# Minibinder mutations against a DUF3168 domain-containing protein

The target is a DUF3168 domain-containing protein from Pseudomonadota.

Target sequence: MTESQIYSLIGDLAGGQVYPYVVPLNAQGEPSVSPPWVVFTVVSEVFGDTLCGPAEENSTLQIDVYSRTTDEARSIREQVATALESLQFTQLNKTNGYETDTGLYRATLEIQSQQ

Starting binder: SLSPDDKRFVALLEPQIAELEEVIAALADAIENGEEGEEKKRKYIRALKRYKMIKKRKLRLLQ

Folding the sequences together gives this model.
Amino acid sequence: MTESQIYSLIGDLAGGQVYPYVVPLNAQGEPSVSPPWVVFTVVSEVFGDTLCGPAEENSTLQIDVYSRTTDEARSIREQVATALESLQFTQLNKTNGYETDTGLYRATLEIQSQQ
Amino acid sequence: SLSPDDKRFVALLEPQIAELEEVIAALADAIENGEEGEEKKRKYIRALKRYKMIKKRKLRLLQ
Repeated sequence: MTESQIYSLIGDLAGGQVYPYVVPLNAQGEPSVSPPWVVFTVVSEVFGDTLCGPAEENSTLQIDVYSRTTDEARSIREQVATALESLQFTQLNKTNGYETDTGLYRATLEIQSQQ
Repeated sequence: SLSPDDKRFVALLEPQIAELEEVIAALADAIENGEEGEEKKRKYIRALKRYKMIKKRKLRLLQ
């Protein structure tokens, strides 16, 4: 999976406030847009030699939804999961958090796929 | 060259790169002018790391 592929699927969620790696920042280094927003990161890993054959490439997608409320953050995360069903991912994990710096709730979706 | 999806994604990255350049410059200037504190240093390091990541990904797409 690639960032372009992910963005084509989820880029309209959260009112179009979907960003790779980092939310827009102001001069103080703080978010410059109002919640809700989505940040996504794609990491590709290539495993070395295996006893069973050529190296595998795995991709991990982390999606963080930020909102003033837990309910909104989790609702948008479910919309993300639905939008990504076509990727046929192998593993999906959900976690929740709270950002003390911004006072926002975070709903995280972590997806693994083999490409 | 670039697929339509890649073109759309690059167009997303361009304004983020420009914003990060401004933010990084502003934070570096504040730190140089003696605005010390672990919070501002953490914000600077975070912004710089994200900038490098976004630029690296943009370069990969354009090649």

All structures and binding effects here are computed predictions that experiments would have to confirm.

## Trial 1: p.Glu19Phe, p.Leu27Thr

In the binder's first helix, p.Glu19Phe with p.Leu27Thr is predicted to be damaging. Neither this variant nor the starting design docks reliably, so contacts offer no explanation. The start remains the current lead.

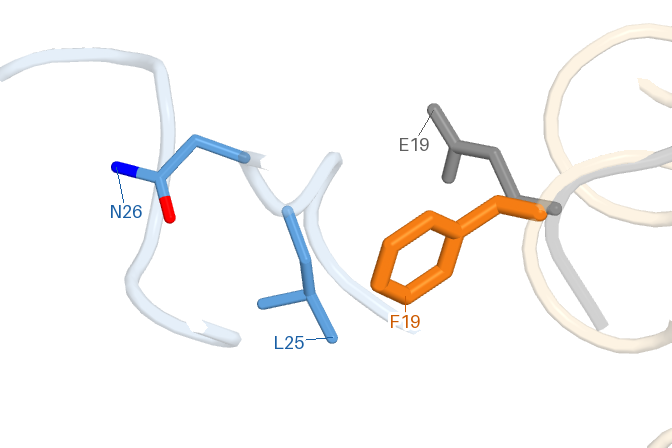
p.Glu19Phe near target Leu25 and Asn26 (blue), with the old binder overlaid on the new pose, the old side chain gray and the new one orange. The close-ups each come from a single predicted structure, whose polar contacts are dashed; the discussion ignores those that don't recur across predictions.

## Trial 2: p.Leu12Pro, p.Ala47Val

With p.Leu12Pro and p.Ala47Val, one in each helix, predicted binding is weaker. Proline may disturb the first helix, but its effect is not isolated and the pose stays uncertain.

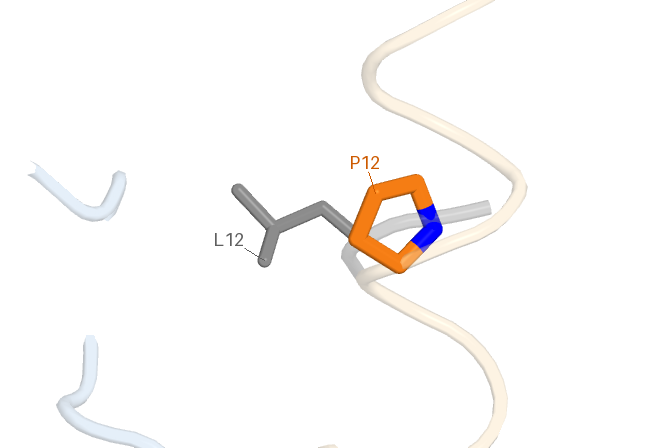
p.Leu12Pro, old binder overlaid on the new pose, with no target residue near enough to draw.

## Trial 3: p.Arg8Pro, p.Arg57Tyr

Combining p.Arg8Pro in the first helix with p.Arg57Tyr in the second gives a poorer predicted binder. Without a dependable pose, helix disruption by proline is only a guess.

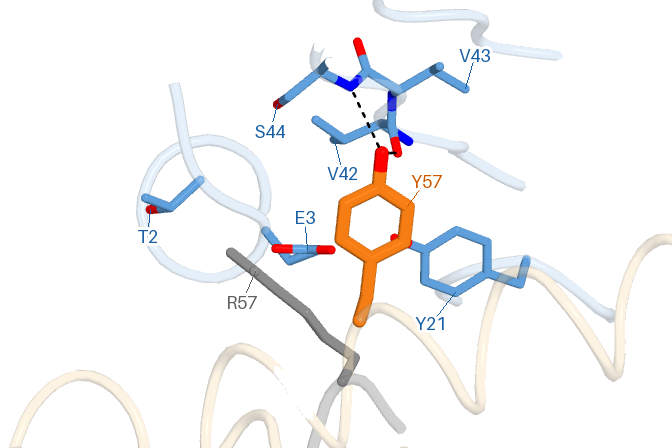
p.Arg57Tyr near target Glu3, Tyr21 and Val42.

## Trial 4: p.Phe9Leu

On its own, p.Phe9Leu is expected to reduce affinity. The first helix loses an aromatic ring, but its placement is too uncertain to identify a lost contact.

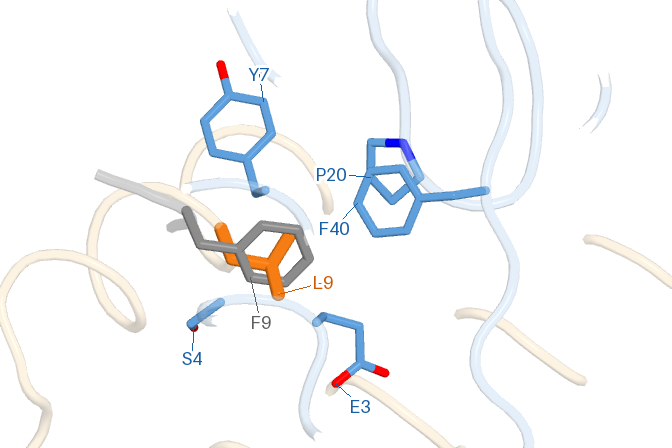
p.Phe9Leu among target Glu3, Ser4, Tyr7, Pro20 and Phe40.

## Trial 5: p.Asp5Gly, p.Val23Ala

Together, p.Asp5Gly and p.Val23Ala are predicted to be harmful. Both shorten first-helix side chains, and the docking remains too doubtful to interpret.

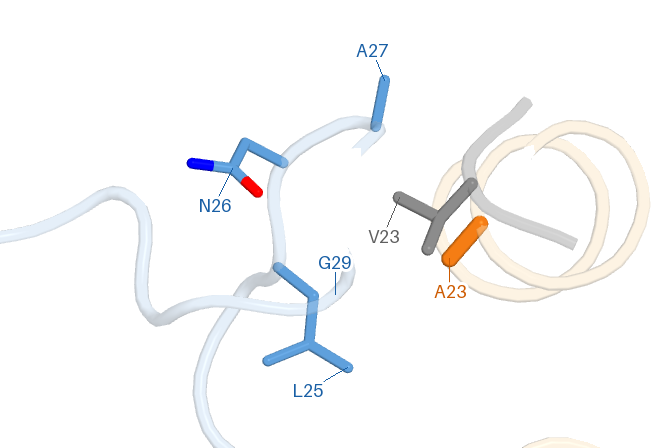
p.Val23Ala near target Leu25, Asn26, Ala27 and Gly29.

## Trial 6: p.Glu19Asn

With p.Glu19Asn, predicted binding is far stronger, and this variant becomes the current lead. A credible pose emerges, in which binder Asn19 hydrogen-bonds to the backbone of Leu25 in a target loop. A short, neutral amide can both donate and accept hydrogen bonds, and probably suits exposed backbone better than a charged glutamate.

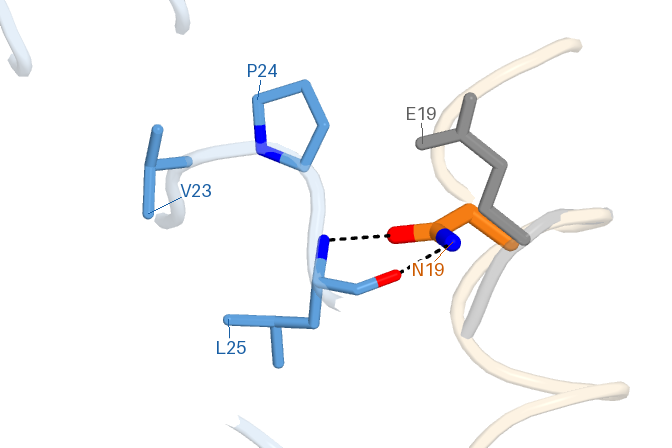
p.Glu19Asn beside target Val23, Pro24 and Leu25.

## Trial 7: p.Glu39Gln

The second-helix mutation p.Glu39Gln is predicted to be tolerated, without benefit, and is not kept. Binder Glu39 lies near the similarly negative target Asp101, which Gln39 only grazes. That repulsion apparently costs little.

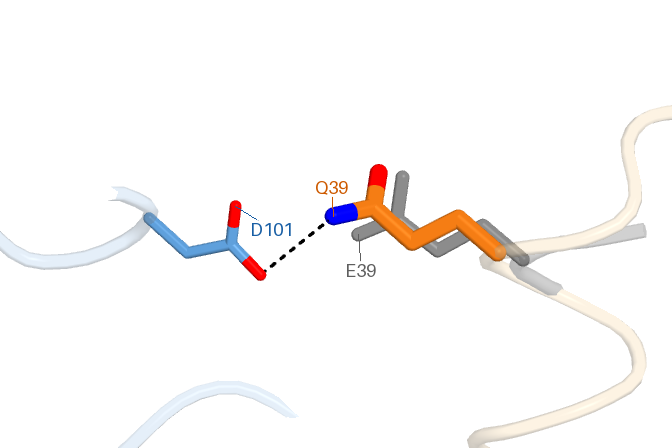
p.Glu39Gln near target Asp101.

## Trial 8: p.Asp6Glu, p.Lys49Met, p.Leu59Asp

The combination of p.Asp6Glu, p.Lys49Met and p.Leu59Asp is expected to enhance affinity, and all three carry forward. The contacts do not explain why. Binder Asp6 hydrogen-bonds to target Ser4, whereas Glu6 hardly reaches it, and second-helix positions 49 and 59 make no lasting target contact before or after.

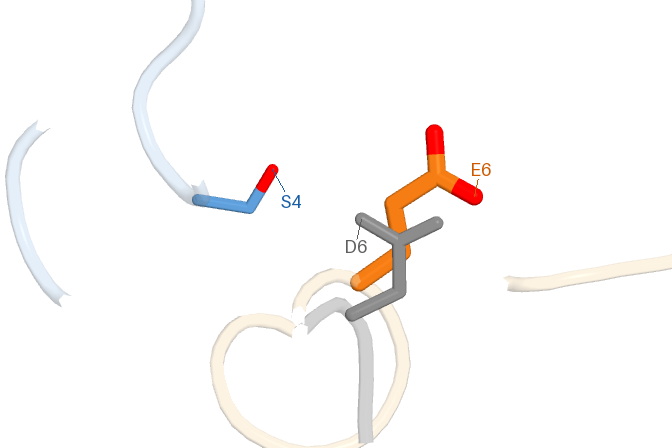
p.Asp6Glu beside target Ser4.

## Trial 9: p.Glu6Asp, p.Leu12Phe, p.Gln16Arg

Introducing p.Glu6Asp, p.Leu12Phe and p.Gln16Arg makes a poorer predicted binder than the current lead. Binder Asp6 has no persistent partner, while Phe12 extends its position's packing from target Tyr7 and Pro20 to Glu3 and Phe40. Binder Arg16 lies against the loop but lacks Gln16's hydrogen bonds to the target backbone at Pro20 and Val22. Binder Phe9 also loses target Pro20 and Tyr21. These losses may outweigh the gains, which include a salt bridge from binder Arg60 to target Glu57.

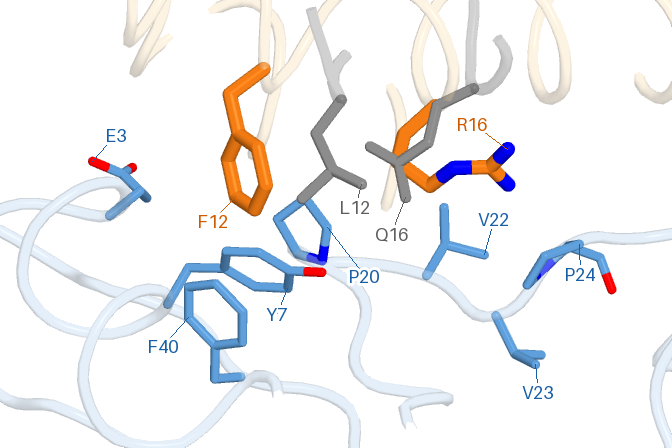
p.Gln16Arg and p.Leu12Phe with target Tyr7, Pro20, Val22 and Phe40.

## Trial 10: p.Ile54Leu

Predicted binding is essentially unchanged by p.Ile54Leu, so the current lead stands. Either isomer rests against target Tyr21 from the second helix. Changes elsewhere may cancel out: binder Arg8 gains a salt bridge to target Asp12, for example, while binder Phe9 trades target Tyr21 and Phe40 for Tyr7.

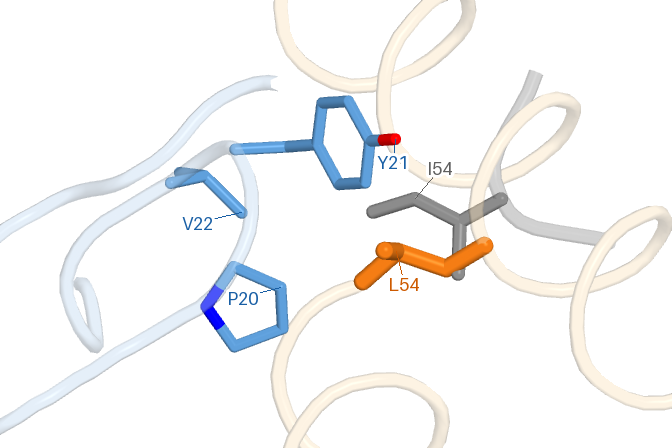
p.Ile54Leu beside target Pro20, Tyr21 and Val22.

## Trial 11: p.Phe9Leu, p.Leu12Met, p.Leu20Trp

The set of p.Phe9Leu, p.Leu12Met and p.Leu20Trp is predicted to be severely damaging. Binder Phe9 contacts target Glu3, Ser4, Pro20, Tyr21 and Phe40, but Leu9 retains only Glu3. Binder Met12 keeps leucine's partners, and Trp20 adds loop packing and a hydrogen bond to the backbone of target Val23. Meanwhile, binder Gln16 loses its bond to target Pro20. Removing the ring is a plausible cause, consistent with trial 4, though not isolated here.

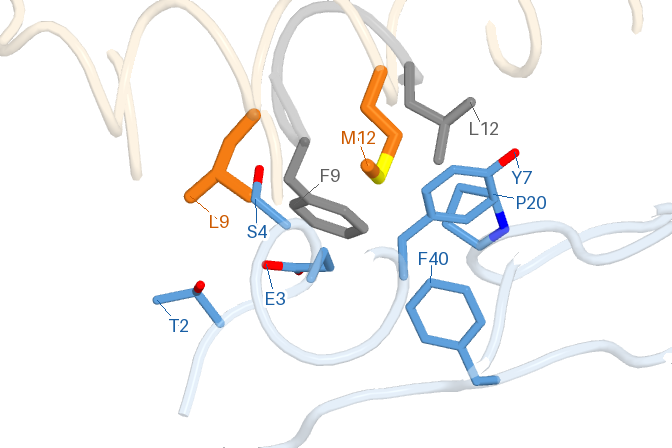
p.Phe9Leu and p.Leu12Met near target Glu3, Tyr7, Pro20 and Phe40, old binder overlaid on the new pose.

## Trial 12: p.Arg50Tyr, p.Met53Ile

In the second helix, p.Arg50Tyr with p.Met53Ile is predicted to be advantageous, and both join the current lead. Binder Arg50 packs against target Val22, while Tyr50 covers Tyr21 as well. Binder position 53 touches target Tyr21 either way, although binder Phe9 and Leu13 lose it. An aromatic ring may suit this largely nonpolar patch, but the two mutations are not separated.

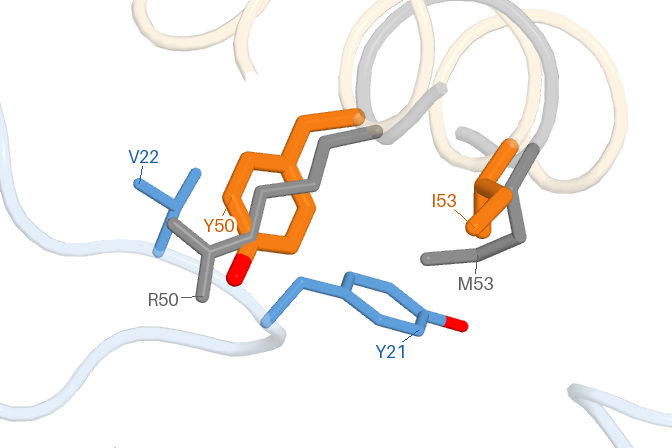
p.Arg50Tyr and p.Met53Ile beside target Tyr21 and Val22.

## Trial 13: p.Asp5Glu, p.Leu27Arg

Predicted binding is weaker with p.Asp5Glu and p.Leu27Arg. Binder Glu5 settles against target Ser8, which Asp5 only brushes. Binder Arg27 exchanges leucine's packing against target Gln28 for a hydrogen bond to the target's Ala27 backbone, possibly a poor trade for a long, flexible side chain.

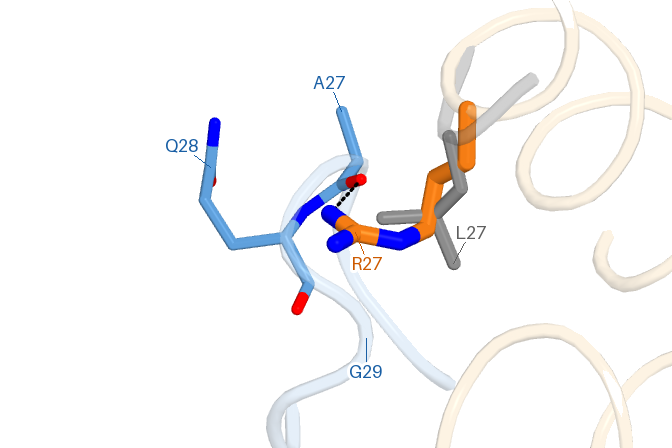
p.Leu27Arg near target Ala27, Gln28 and Gly29.

## Trial 14: p.Leu13Gln, p.Leu48Met

Pairing p.Leu13Gln with p.Leu48Met yields a better predicted binder, which becomes the current lead. Binder position 13 shifts a marginal contact from target Pro20 to Glu3, and binder position 48 has no stable target partner. The benefit may be indirect: binder Leu12 now packs against target Tyr19 and binder Leu20 against target Val22, although binder Phe9 loses target Phe40.

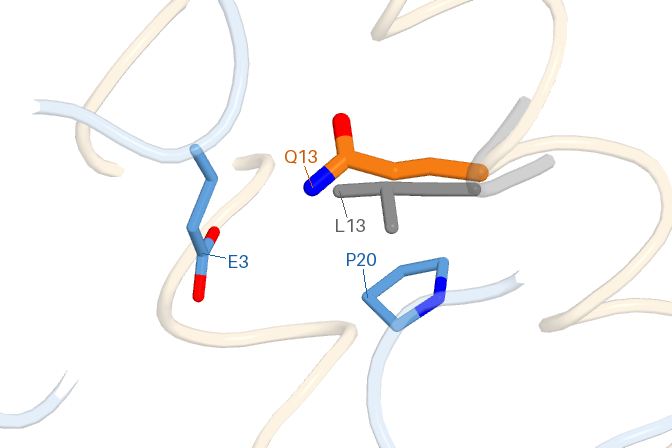
p.Leu13Gln near target Glu3 and Pro20.

## Trial 15: p.Arg8Lys, p.Asn19Thr, p.Leu27Tyr

Together, p.Arg8Lys, p.Asn19Thr and p.Leu27Tyr are expected to reduce affinity sharply. Binder Lys8 keeps target Tyr7 but lacks arginine's salt bridge to Asp12. Binder Thr19 touches target Leu25 without asparagine's backbone hydrogen bond, and binder Gln16 loses its bond to target Pro20. A new bond from binder Tyr27 to the backbone of target Gln28 seems insufficient to replace these polar anchors.

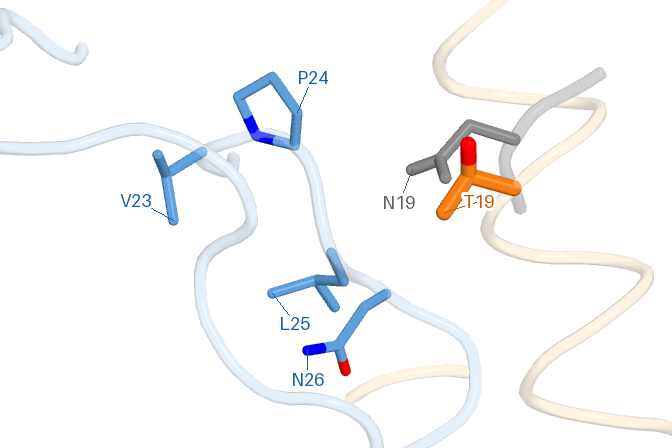
p.Asn19Thr beside target Val23, Pro24, Leu25 and Asn26.

## Trial 16: p.Asp5Leu

The mutation p.Asp5Leu is predicted to be harmful. Binder Asp5 touches target Ser8, while Leu5 also reaches Tyr7, Gly11 and Asp12 on the same target helix. Binder Arg8 gains hydrogen bonds, but binder Leu12 loses target Tyr7. Leucine may displace more useful packing, so broader contact need not mean a better fit.

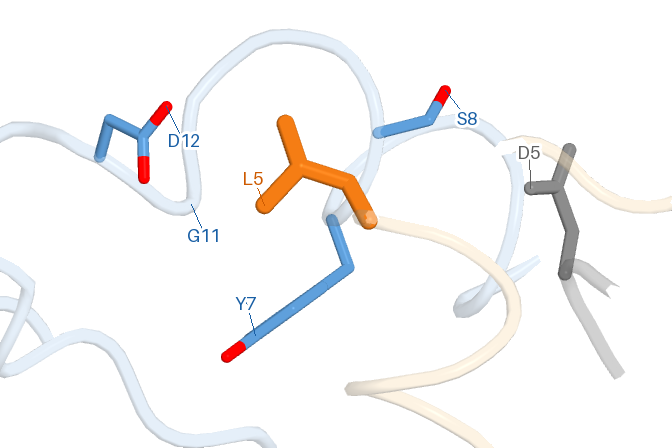
p.Asp5Leu near target Tyr7, Ser8, Gly11 and Asp12, old binder overlaid on the new pose.

## Trial 17: p.Tyr50Phe

The mutation p.Tyr50Phe is predicted to be harmless but no improvement, so tyrosine stays. Both rings lie against target Tyr21 and Val22, suggesting that the hydroxyl contributes little.

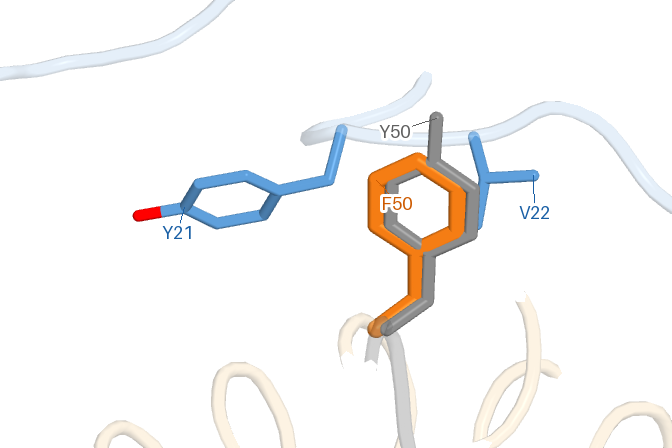
p.Tyr50Phe beside target Tyr21 and Val22.

## Trial 18: p.Tyr50Arg, p.Ile53Val

With p.Tyr50Arg and p.Ile53Val, predicted binding is weaker. Binder Arg50 keeps tyrosine's partners and adds a hydrogen bond to the backbone of target Tyr21, which binder Val53 still touches. Losing the ring, shrinking its neighbour, or both may make the packing less snug.

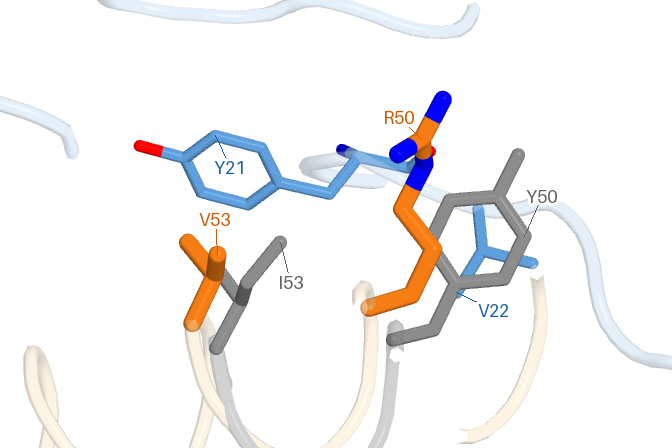
p.Tyr50Arg and p.Ile53Val beside target Tyr21 and Val22.

## Trial 19: p.Tyr50Pro

The mutation p.Tyr50Pro gives a much poorer predicted binder. Binder Pro50 still meets target Tyr21 and Val22, though binder Leu12 loses target Tyr19. Proline lacks a backbone amide hydrogen and probably strains the second helix, besides offering less surface than an aromatic ring.

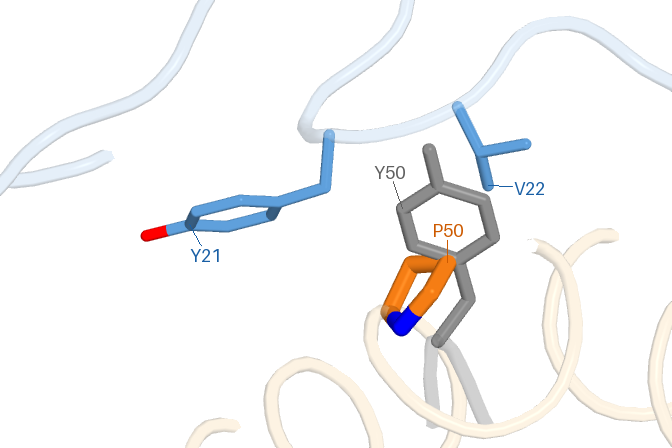
p.Tyr50Pro beside target Tyr21 and Val22.

## The final design

The best design comes from trial 14 and carries p.Asp6Glu, p.Leu13Gln, p.Glu19Asn, p.Leu48Met, p.Lys49Met, p.Arg50Tyr, p.Met53Ile and p.Leu59Asp. It is a far better predicted binder than the start, with a confidently modelled interface.

Final binder: SLSPDEKRFVALQEPQIANLEEVIAALADAIENGEEGEEKKRKYIRAMMYYKIIKKRKDRLLQ

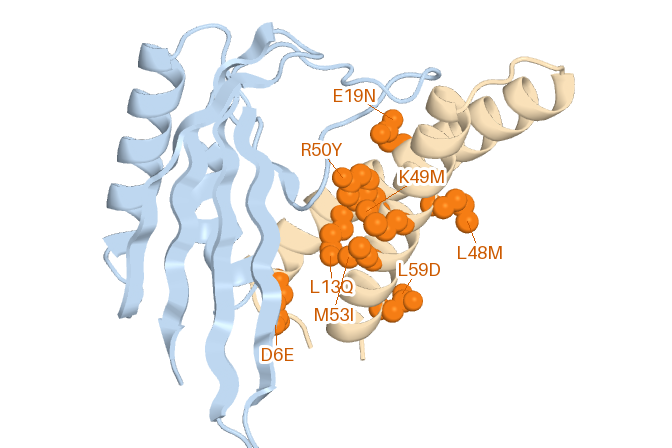
The final complex, with the target pale blue, the binder pale orange and side chains that differ from the start as orange spheres.

## What this target wants

The predictions favor binder amides that hydrogen-bond to the target's loop backbone: Asn19 to Leu25, the clearest single gain, and Gln16 to Pro20 and Val22.

Nonpolar packing surrounds these bonds. Binder Phe9 and Leu12 cover target Tyr7 and Pro20, while binder Leu20, Val23, Ala26 and Leu27 follow the loop. Target Tyr21 is best met by tyrosine or phenylalanine at binder position 50, alongside Ile53 and either isoleucine or leucine at 54. Binder Arg8, Lys43 and Arg57 form salt bridges with target Asp12, Glu30 and Glu3, respectively, though none is tested alone.

The predictions disfavor proline within the helices and leucine at binder positions 5 or 9. Combinations that give up the backbone bonds of binder Gln16 or Asn19 also fare poorly, even when they add contacts elsewhere.